The target is a bacterial DUF4258 domain-containing protein, or possibly one domain of it, and the binder is an antibody Fv.

Target sequence: MRDKVRNRQYVKTLHAEEEMSDDELTIFDVERGILTGEIVERQKDAQTGEWKYLVRGHTVTGDDIAVVGNIGLTGKLVIITVYRL

Starting design: VH: QVQLVESGGGVVRPGRSLRLSCAASGFTLSSYNMNWVRQAPGKGLEWVAYIKKRSNKKYYRDSVKGRFTISRDDSKNTLYLQMNSLRTEDTAVYYCAREMLTDPYSFYPPHALDVWGLGTTVTVSS VL: DIVMTQSPLSLSVTPGEPASISCRSSQSLLNIYAALWSDWYLQKPGHSPQLLIYLASNRFSGVPDRFSGSGSGTEYTLKISRVEAEDVGVYYCMQTYYKPYTFGQGTKLEIK

Modelled complex:
């Protein structure tokens, strides 16, 4: 996940974008959250067989943030949702 | 006991205004995302407006945008819906509804409405 | 806007028998995660709606285990394993994937 963030190889779902607007999170907060974060849980998607990861890290101001993502078929990180803790 | 109670409904002519109130008890209103949902006579549920917890971030359905304003007064633990330029299609029972909290250990953030008010009736007719 | 279409719109069930209600979204869900933000409500006659299922399959506190939810792609299903008299009312699905939040038209459940 961190390499995809550093190389800007990621996309966000419409839901993730709405959650970012709702929680007043910038893309820099999300990137920081992934770069400072730890995977605390994973779930296997029953339809695709791909793993989804819950990452907990910090925004640029140090607030706690959760980011849920996977590596999609294109090899890019898909940011499924994001929310403040 | 957690409770939401709406008031301020009534019968008005098109073009007039009403202000709905939703009194919360048993919880701190500003700690929750809050919504207004309406139900026209004999019809289904329709989402109207949303206000973010601890914030002035607000969202509206397109048909009420510019006419309705959701707000809250934390000192009174009360949610409001200011309805201006009312139309006959705004006739409905109006519910305020509380959005459930995200458990810190939840994988996904929920937006489900776990507490609903009793409803207040707004009738807009000539 | 995401349009939610319920089927059937009306259902008459003998007590003790199973019931199933489906809801289908109008938006293409090529993003398989969108189905997770579906909720189910029951509105009993003369009452406000009450939450049954959130995030597709989670029962809300106090909801009997005879209620279950699932979703895949554009289709979401609420099942009642054994219908009881207290289950009478109108059932609504709701999506919270993207604003504006939208409800299905409702499914009226009656006892035969």
């Amino acid at each position: 996940m961190r390499d995809k963030v550093r190389n800007r190889q990621y996309v966000k779902t419409l839901h993730a974008e709405e959650e970012m607007s709702d929680d007043e999170l910038t893309i820099f907060d999300v990137e920081r959250g992934i770069l400072t974060g730890e995977i605390v849980e994973r779930q296997k998607d029953a339809q695709t067989g791909e793993w989804k990861y819950l990452v907990r890290g910090h925004t640029v101001t140090g607030d706690d943030i959760a980011v849920v993502g996977n590596i999609g078929l294109t090899g890019k990180l898909v940011i499924i949702t994001v929310y403040r803790l | 006991q957690v409770q939401l109670v709406e008031s301020g409904g009534g019968v008005v002519r098109p073009g007039r205004s009403l202000r709905l109130s939703c009194a919360a008890s048993g919880f701190t209103l500003s700690s929750y995302n809050m919504n207004w949902v309406r139900q026209a006579p004999g019809k289904g549920l329709e989402w109207v407006a949303y206000i973010k917890k601890r914030s002035n971030k607000k969202y509206y359905r397109d048909s009420v945008k510019g006419r309705f304003t959701i707000s809250r007064d934390d000192s009174k633990n009360t949610l409001y819906l200011q309805m201006n330029s009312l139309r006959t299609e705004d006739t409905a029972v109006y519910y305020c509804a509380r959005e459930m909290l995200t458990d810190p250990y939840s994988f996904y953030p929920p937006h489900a409405l776990d507490v609903w008010g009793l409803g207040t009736t707004v009738t807009v007719s000539s | 806007d995401i349009v939610m279409t319920q089927s059937p719109l009306s259902l008459s069930v003998t007590p003790g028998e199973p019931a199933s209600i489906s809801c289908r979204s109008s938006q293409s869900l090529l993003n398989i995660y969108a189905a997770l933000w579906s909720d189910w409500y029951l509105q009993k006659p003369g009452h406000s709606p009450q939450l049954l299922i959130y995030l597709a399959s989670n029962r809300f506190s106090g909801v009997p285990d005879r209620f279950s939810g699932s979703g895949s792609g554009t289709e979401y299903t609420l099942k009642i394993s054994r219908v009881e008299a207290e289950d009478v009312g109108v059932y609504y699905c709701m999506q919270t994937y993207y604003k504006p939040y939208t409800f299905g038209q409702g499914t009226k459940l009656e006892i035969k």

The site joins a helix bearing H15 and the acidic E18, E19, D22 and D23 to strands that present L54, V68, I80, T81 and Y83. Binder residues are marked VH or VL, unmarked residues are the target's, and numbering is sequential along each chain. Every structure and effect described here comes from a computed prediction of the interface, with nothing measured. Each mutant is built on the best design so far, the incumbent, and compared with it.

At the start, VH P104 grazes R56 and L85, VL W37 rests on H15, I80 and T81, and VL Y97 lies against L14 and H15. After VH P104→Y/VL W37→F/VL Y97→S, how does binding compare? It is predicted to be worse. VH Y104 gains a backbone hydrogen bond with R56, but VL F37 finds no lasting contact and VL S97 hardly reaches the helix. The lost packing probably outweighs the gain.

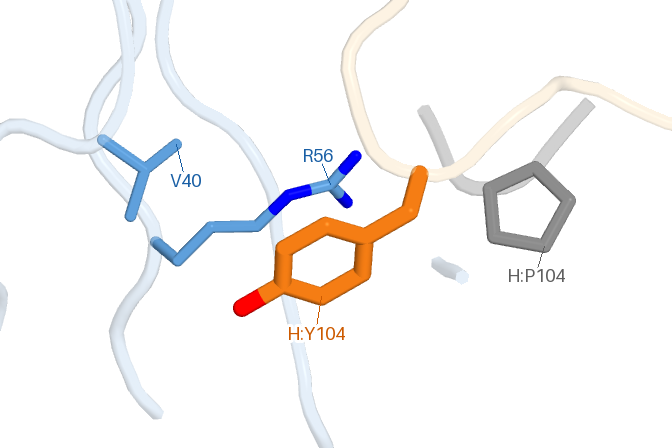
VH P104→Y, with the old side chain gray, the new one orange, and target V40 and R56 blue. Each close-up shows one of several predicted models, with close polar atoms joined by dashes; the discussion ignores those that don't recur across predictions.

VH F107 nestles among strand residues including E41, Q43, L54 and V68. Would VH P104→K/VH F107→S/VL Y97→L tighten or loosen the grip? Loosen it greatly, by prediction. No reliable bound arrangement emerges, so we can only infer that serine leaves too much of the ring's space empty.

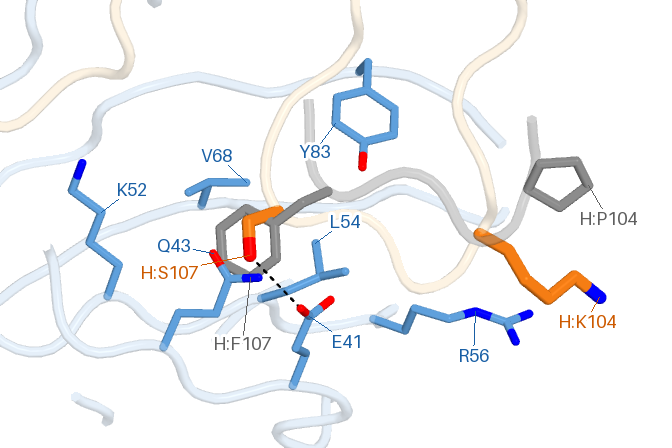
VH F107→S and VH P104→K, with target residues including L54, R56 and V68.

Return to the proline near R56 and the two rings on H15. Does VH P104→E/VL W37→F/VL Y97→L gain or lose affinity? Neither: predicted affinity is about the same, and the incumbent stays. VH E104 makes no stable contact, but VL F37 and VL L97 both touch H15, and VL K99 adds a salt bridge to D22. Keeping H15 covered may be what separates this mutant from the first.

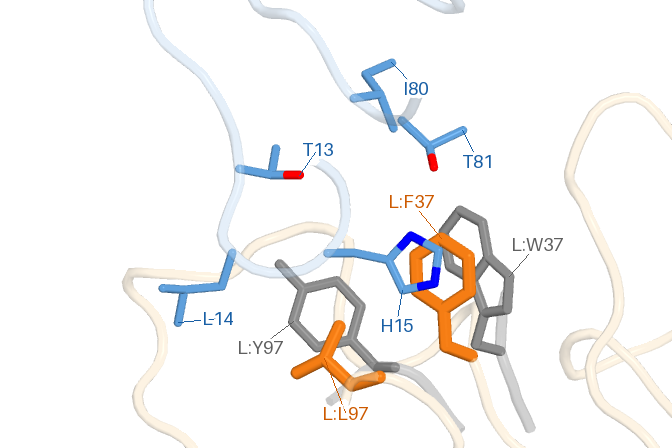
VL Y97→L and VL W37→F near target L14, H15, I80 and T81.

VH Y105 skims E41 and R56, while VH F107 and VL W37 both lean on the strands. Does VH Y105→N/VH F107→V/VL W37→S hurt or help? It badly hurts predicted binding, leaving the binder's placement uncertain. Three aromatic side chains shrink together, which probably removes too much packing surface.

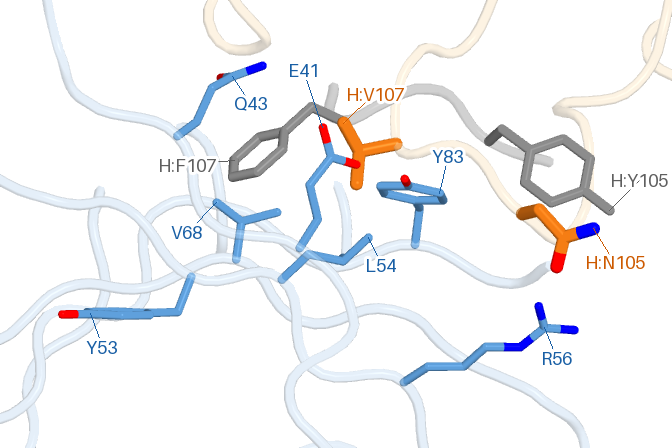
VH F107→V and VH Y105→N, with target E41, L54, R56 and V68.

VH K52 forms salt bridges with D22 and D23, VL Y33 hydrogen bonds to N70, and VL Y98 contacts L14 and E18. How does VH K52→V/VL Y33→F/VL Y98→R compare with the incumbent? It is expected to bind worse. VH V52 still touches D22 but cannot pair with its charge, VL F33 contacts N70 without the hydrogen bond, and VL R98 only brushes the helix. Any of these losses could matter.

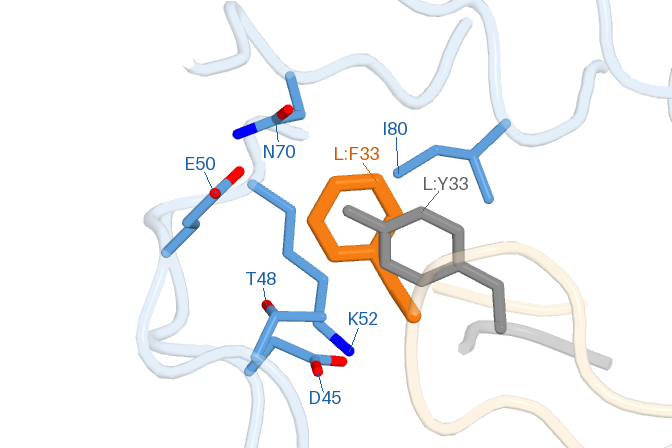
VL Y33→F among target residues including T48, N70 and I80.

VH Y59 scarcely reaches S21 and D22, while VH P109 sits against T81 and Y83 and shares T81 with VL W37. Would VH Y59→W/VH P109→H/VL W37→H tighten or loosen the grip? The modelled grip loosens sharply, with no dependable complex to inspect. Proline restricts the backbone, so replacing it may unsettle CDR-H3, though the other changes could contribute.

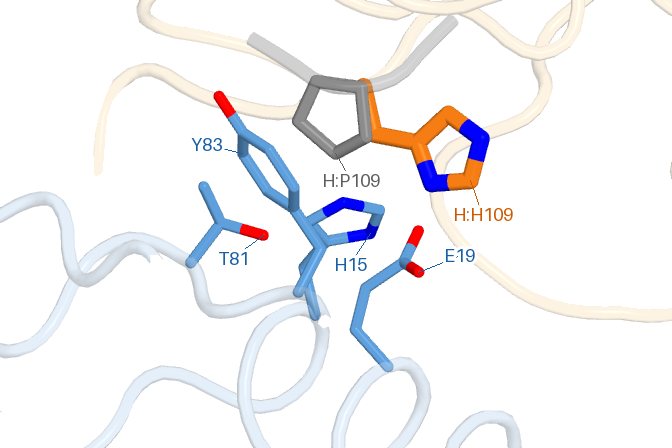
VH P109→H beside target H15, E19, T81 and Y83.

VH H111 hydrogen bonds to E19, and VH F107 lies over L54 and V68. Does VH F107→Y/VH H111→N gain or lose affinity? It loses a great deal of predicted affinity, and its position on the target is unresolved. The added hydroxyl may fit poorly against the strands, or the shorter asparagine may miss E19.

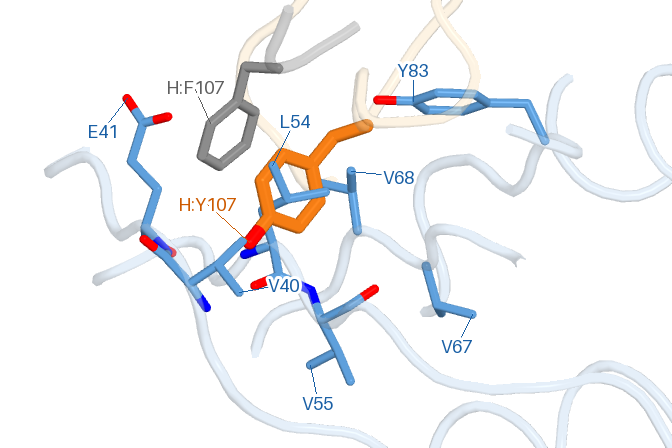
VH F107→Y, laid onto the incumbent's pose, with target E41, L54, V68 and Y83.

VH P104 and VH Y105 both sit lightly by R56, and VL N31 touches T13. Does VH P104→Y/VH Y105→R/VL N31→D hurt or help? It helps predicted binding, and this mutant becomes the incumbent. VH Y104 hydrogen bonds to R56 and lies against it and L85, while VH R105 only grazes L54 and VL D31 stays on T13. The tyrosine's reach is a plausible cause, although the same change appeared in the first mutant, which fared worse.

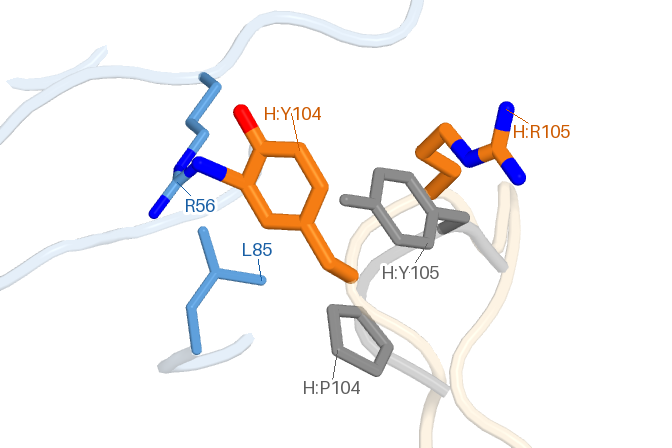
VH P104→Y and VH Y105→R beside target R56 and L85.

VH Y59 now hydrogen bonds to D22, whereas VH P110 and VL A56 have no regular target partner. Following VH Y59→K/VH P110→L/VL A56→L, how does binding compare? It is predicted to be better, and all three changes carry forward. VH K59 forms salt bridges with E18 and D22 and hydrogen bonds to S21. A flexible positive side chain suits this acidic helix and probably explains the gain, though the leucines, which make no consistent contact, could act indirectly.

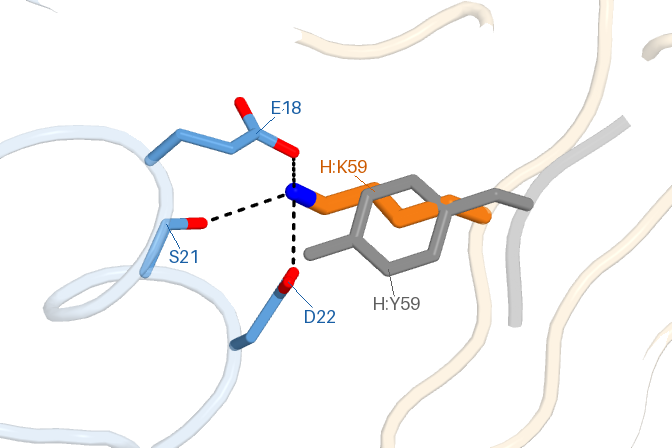
VH Y59→K facing target E18, S21 and D22.

VH S55 just reaches E24, VH Y108 hydrogen bonds to target K52, and VL K99 pairs with E18 and D22. Would VH S55→R/VH Y108→F/VL K99→R tighten or loosen the grip? Loosen it, the prediction says. VL R99 keeps both salt bridges, and VH R55 adds one to E24 while approaching the positive R84. VH F108 touches target K52 but has no hydroxyl to bond with it, one possible reason for the decline.

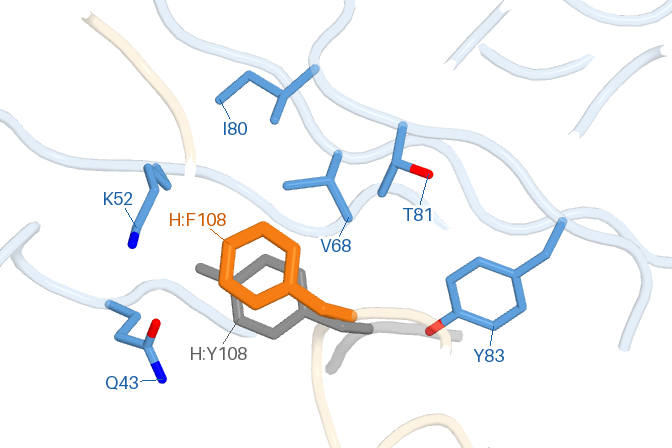
VH Y108→F among target residues including K52, I80 and T81.

VH K57 rests on D22, VL Y33 on I80, and VL Y97 on L14 and H15. Does VH K57→H/VL Y33→L/VL Y97→F gain or lose affinity? Computed affinity falls steeply. VH H57 hydrogen bonds to E24 and the D22 backbone, VL L33 keeps I80, and VL F97 keeps H15. Yet the unchanged VH K59 loses its salt bridges and its bond to S21, suggesting that the cost lies in a disturbed neighbor.

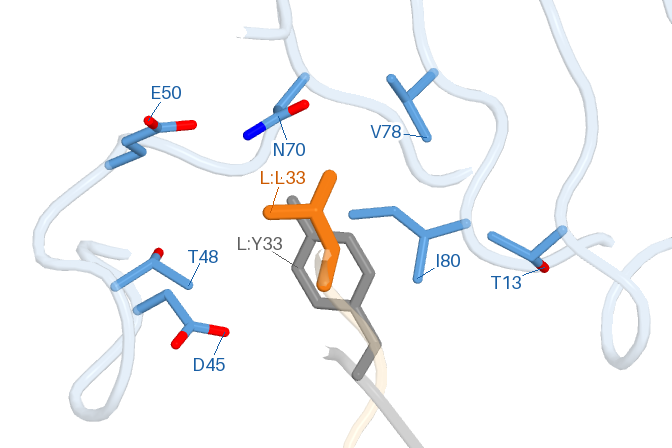
VL Y33→L, with target N70, V78 and I80 among the residues drawn.

Recall that VH Y108 bonds to target K52, VH H111 bonds to E19, and VL Y33 touches I80. Does VH Y108→D/VH H111→R/VL Y33→H hurt or help? It severely hurts predicted binding, and no trustworthy structure results. A short acid is probably a poor substitute for the VH Y108 ring, and arginine may be too bulky near E19 despite its complementary charge.

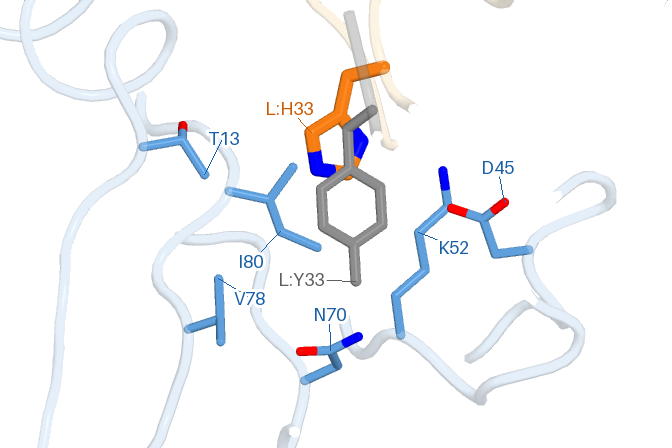
VL Y33→H near target D45, K52, N70 and I80.

VH S55 still grazes E24, and VL Y97 still covers L14 and H15. How does VH S55→R/VL Y97→N compare with the incumbent? It is predicted to bind better and takes over. VH R55 pairs with E24 and lies against R84 despite their like charges, while VL N97 makes a backbone hydrogen bond with H15. Either could supply the gain, and the earlier setback involving VH R55 now seems more likely due to its companion changes.

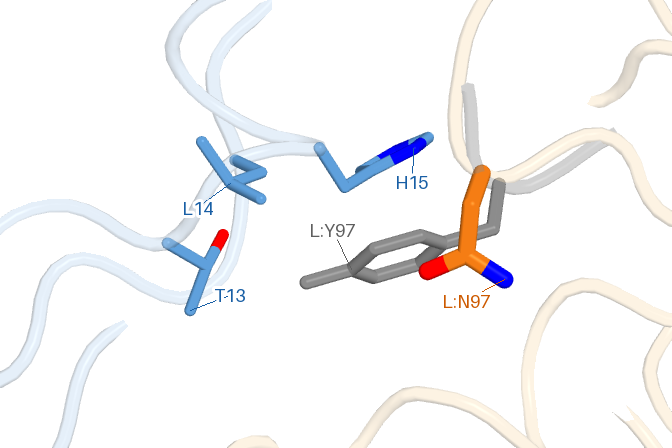
VL Y97→N beside target T13, L14 and H15.

VH S106 has a backbone hydrogen bond with Y83, VH H111 holds E19, and VL W37 contacts H15 and T81. Would VH S106→T/VH H111→L/VL W37→P tighten or loosen the grip? It is expected to loosen considerably. VH T106 preserves the backbone bond, but VH L111 and VL P37 lose steady contact, and VH K59 lets go of E18 and S21. Those losses along the helix look more responsible than the threonine.

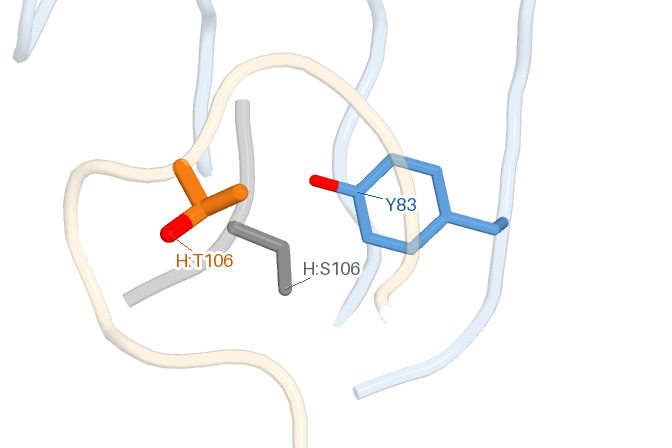
VH S106→T next to target Y83.

VH Y108 bonds to target K52, VL N97 bonds to H15, and VL Y98 lies on L14 and E18. Does VH Y108→F/VL N97→T/VL Y98→F gain or lose affinity? The predicted loss is large. VL T97 retains the backbone bond and VL F98 the packing, but VH F108 trades its hydrogen bond for contact with I80 and T81, and VH K59 again releases E18 and S21. Both mutants containing VH F108 decline, which implicates the missing hydroxyl without isolating it.

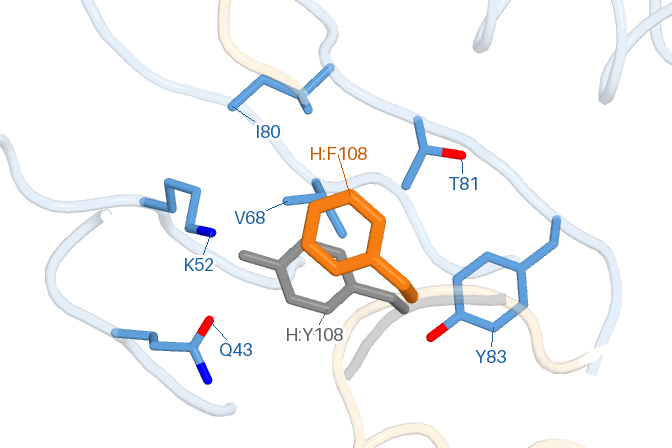
VH Y108→F, with target K52, I80, T81 and Y83.

VH K59 and VL K99 each form salt bridges with E18 and D22. Does VH K59→H/VL K99→T hurt or help? It hurts modelled binding. VH H59 hydrogen bonds to D22 and VL T99 to E18, but neither forms a salt bridge. Largely neutral partners seem to serve these acids less well than lysines do.

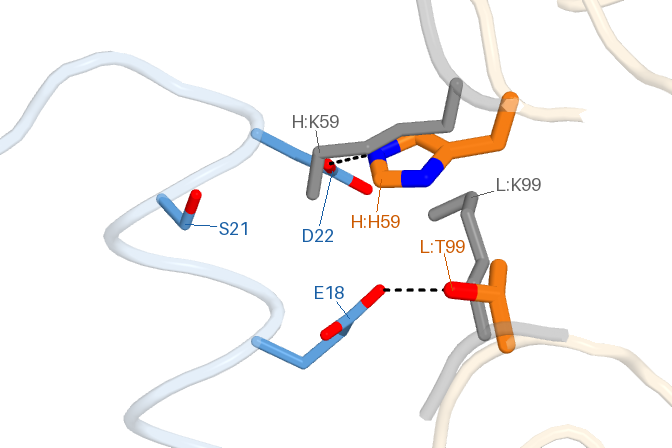
VH K59→H and VL K99→T facing target E18, S21 and D22.

VH R55 pairs with E24, and VH F107 remains spread across the strands. After VH R55→W/VH F107→A, how does binding compare? It is predicted to be far worse. VH W55 lies against D23, E24 and R84 without the salt bridge, and VH A107 keeps only a backbone bond with Y83. Losing the ring is the likely main cost, since every mutant that replaces it falls sharply, though always alongside other changes.

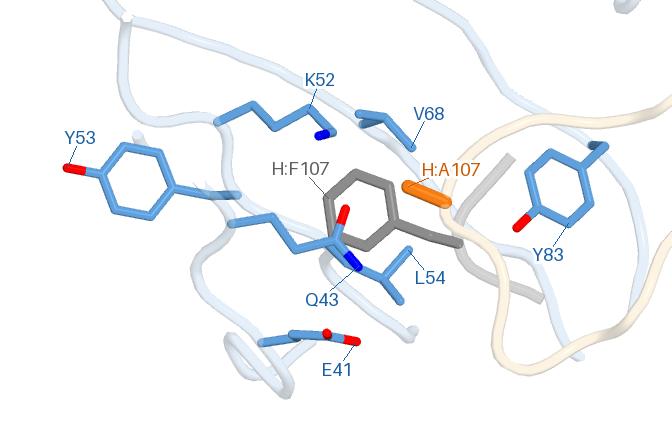
VH F107→A among target residues including E41, Q43, L54 and V68.

The best design overall carries VH S55→R/Y59→K/P104→Y/Y105→R/P110→L and VL N31→D/A56→L/Y97→N. It is predicted to bind far better than the start, with a confidently modelled interface.

Final design: VH: QVQLVESGGGVVRPGRSLRLSCAASGFTLSSYNMNWVRQAPGKGLEWVAYIKKRRNKKKYRDSVKGRFTISRDDSKNTLYLQMNSLRTEDTAVYYCAREMLTDYRSFYPLHALDVWGLGTTVTVSS VL: DIVMTQSPLSLSVTPGEPASISCRSSQSLLDIYAALWSDWYLQKPGHSPQLLIYLLSNRFSGVPDRFSGSGSGTEYTLKISRVEAEDVGVYYCMQTNYKPYTFGQGTKLEIK

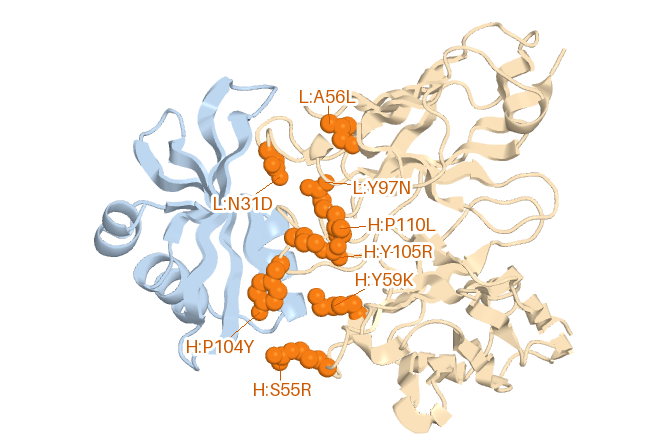
The final complex, with the target pale blue, the binder pale orange, and side chains that differ from the start as orange spheres.

What, then, does this target want? On the strands, the predictions favor phenylalanine at VH 107 over L54 and V68, tyrosine at VH 108 bonding to target K52, proline at VH 109 against T81 and Y83, and tyrosine at VH 104 reaching R56 and L85. Along the acidic helix and adjoining E24, they favor positive side chains: lysines at VH 52, VH 59 and VL 99, and arginine at VH 55. Histidine at VH 111 serves E19, while H15 is met by a large aromatic at VL 37 and a backbone bond at VL 97, which needs no ring.

The predictions argue against replacing VH F107, removing the VH Y108 hydroxyl, uncovering H15, or disrupting the VH K59 salt bridges, whether directly or through changes elsewhere. Because the changes always came in groups, each of these preferences remains an inference.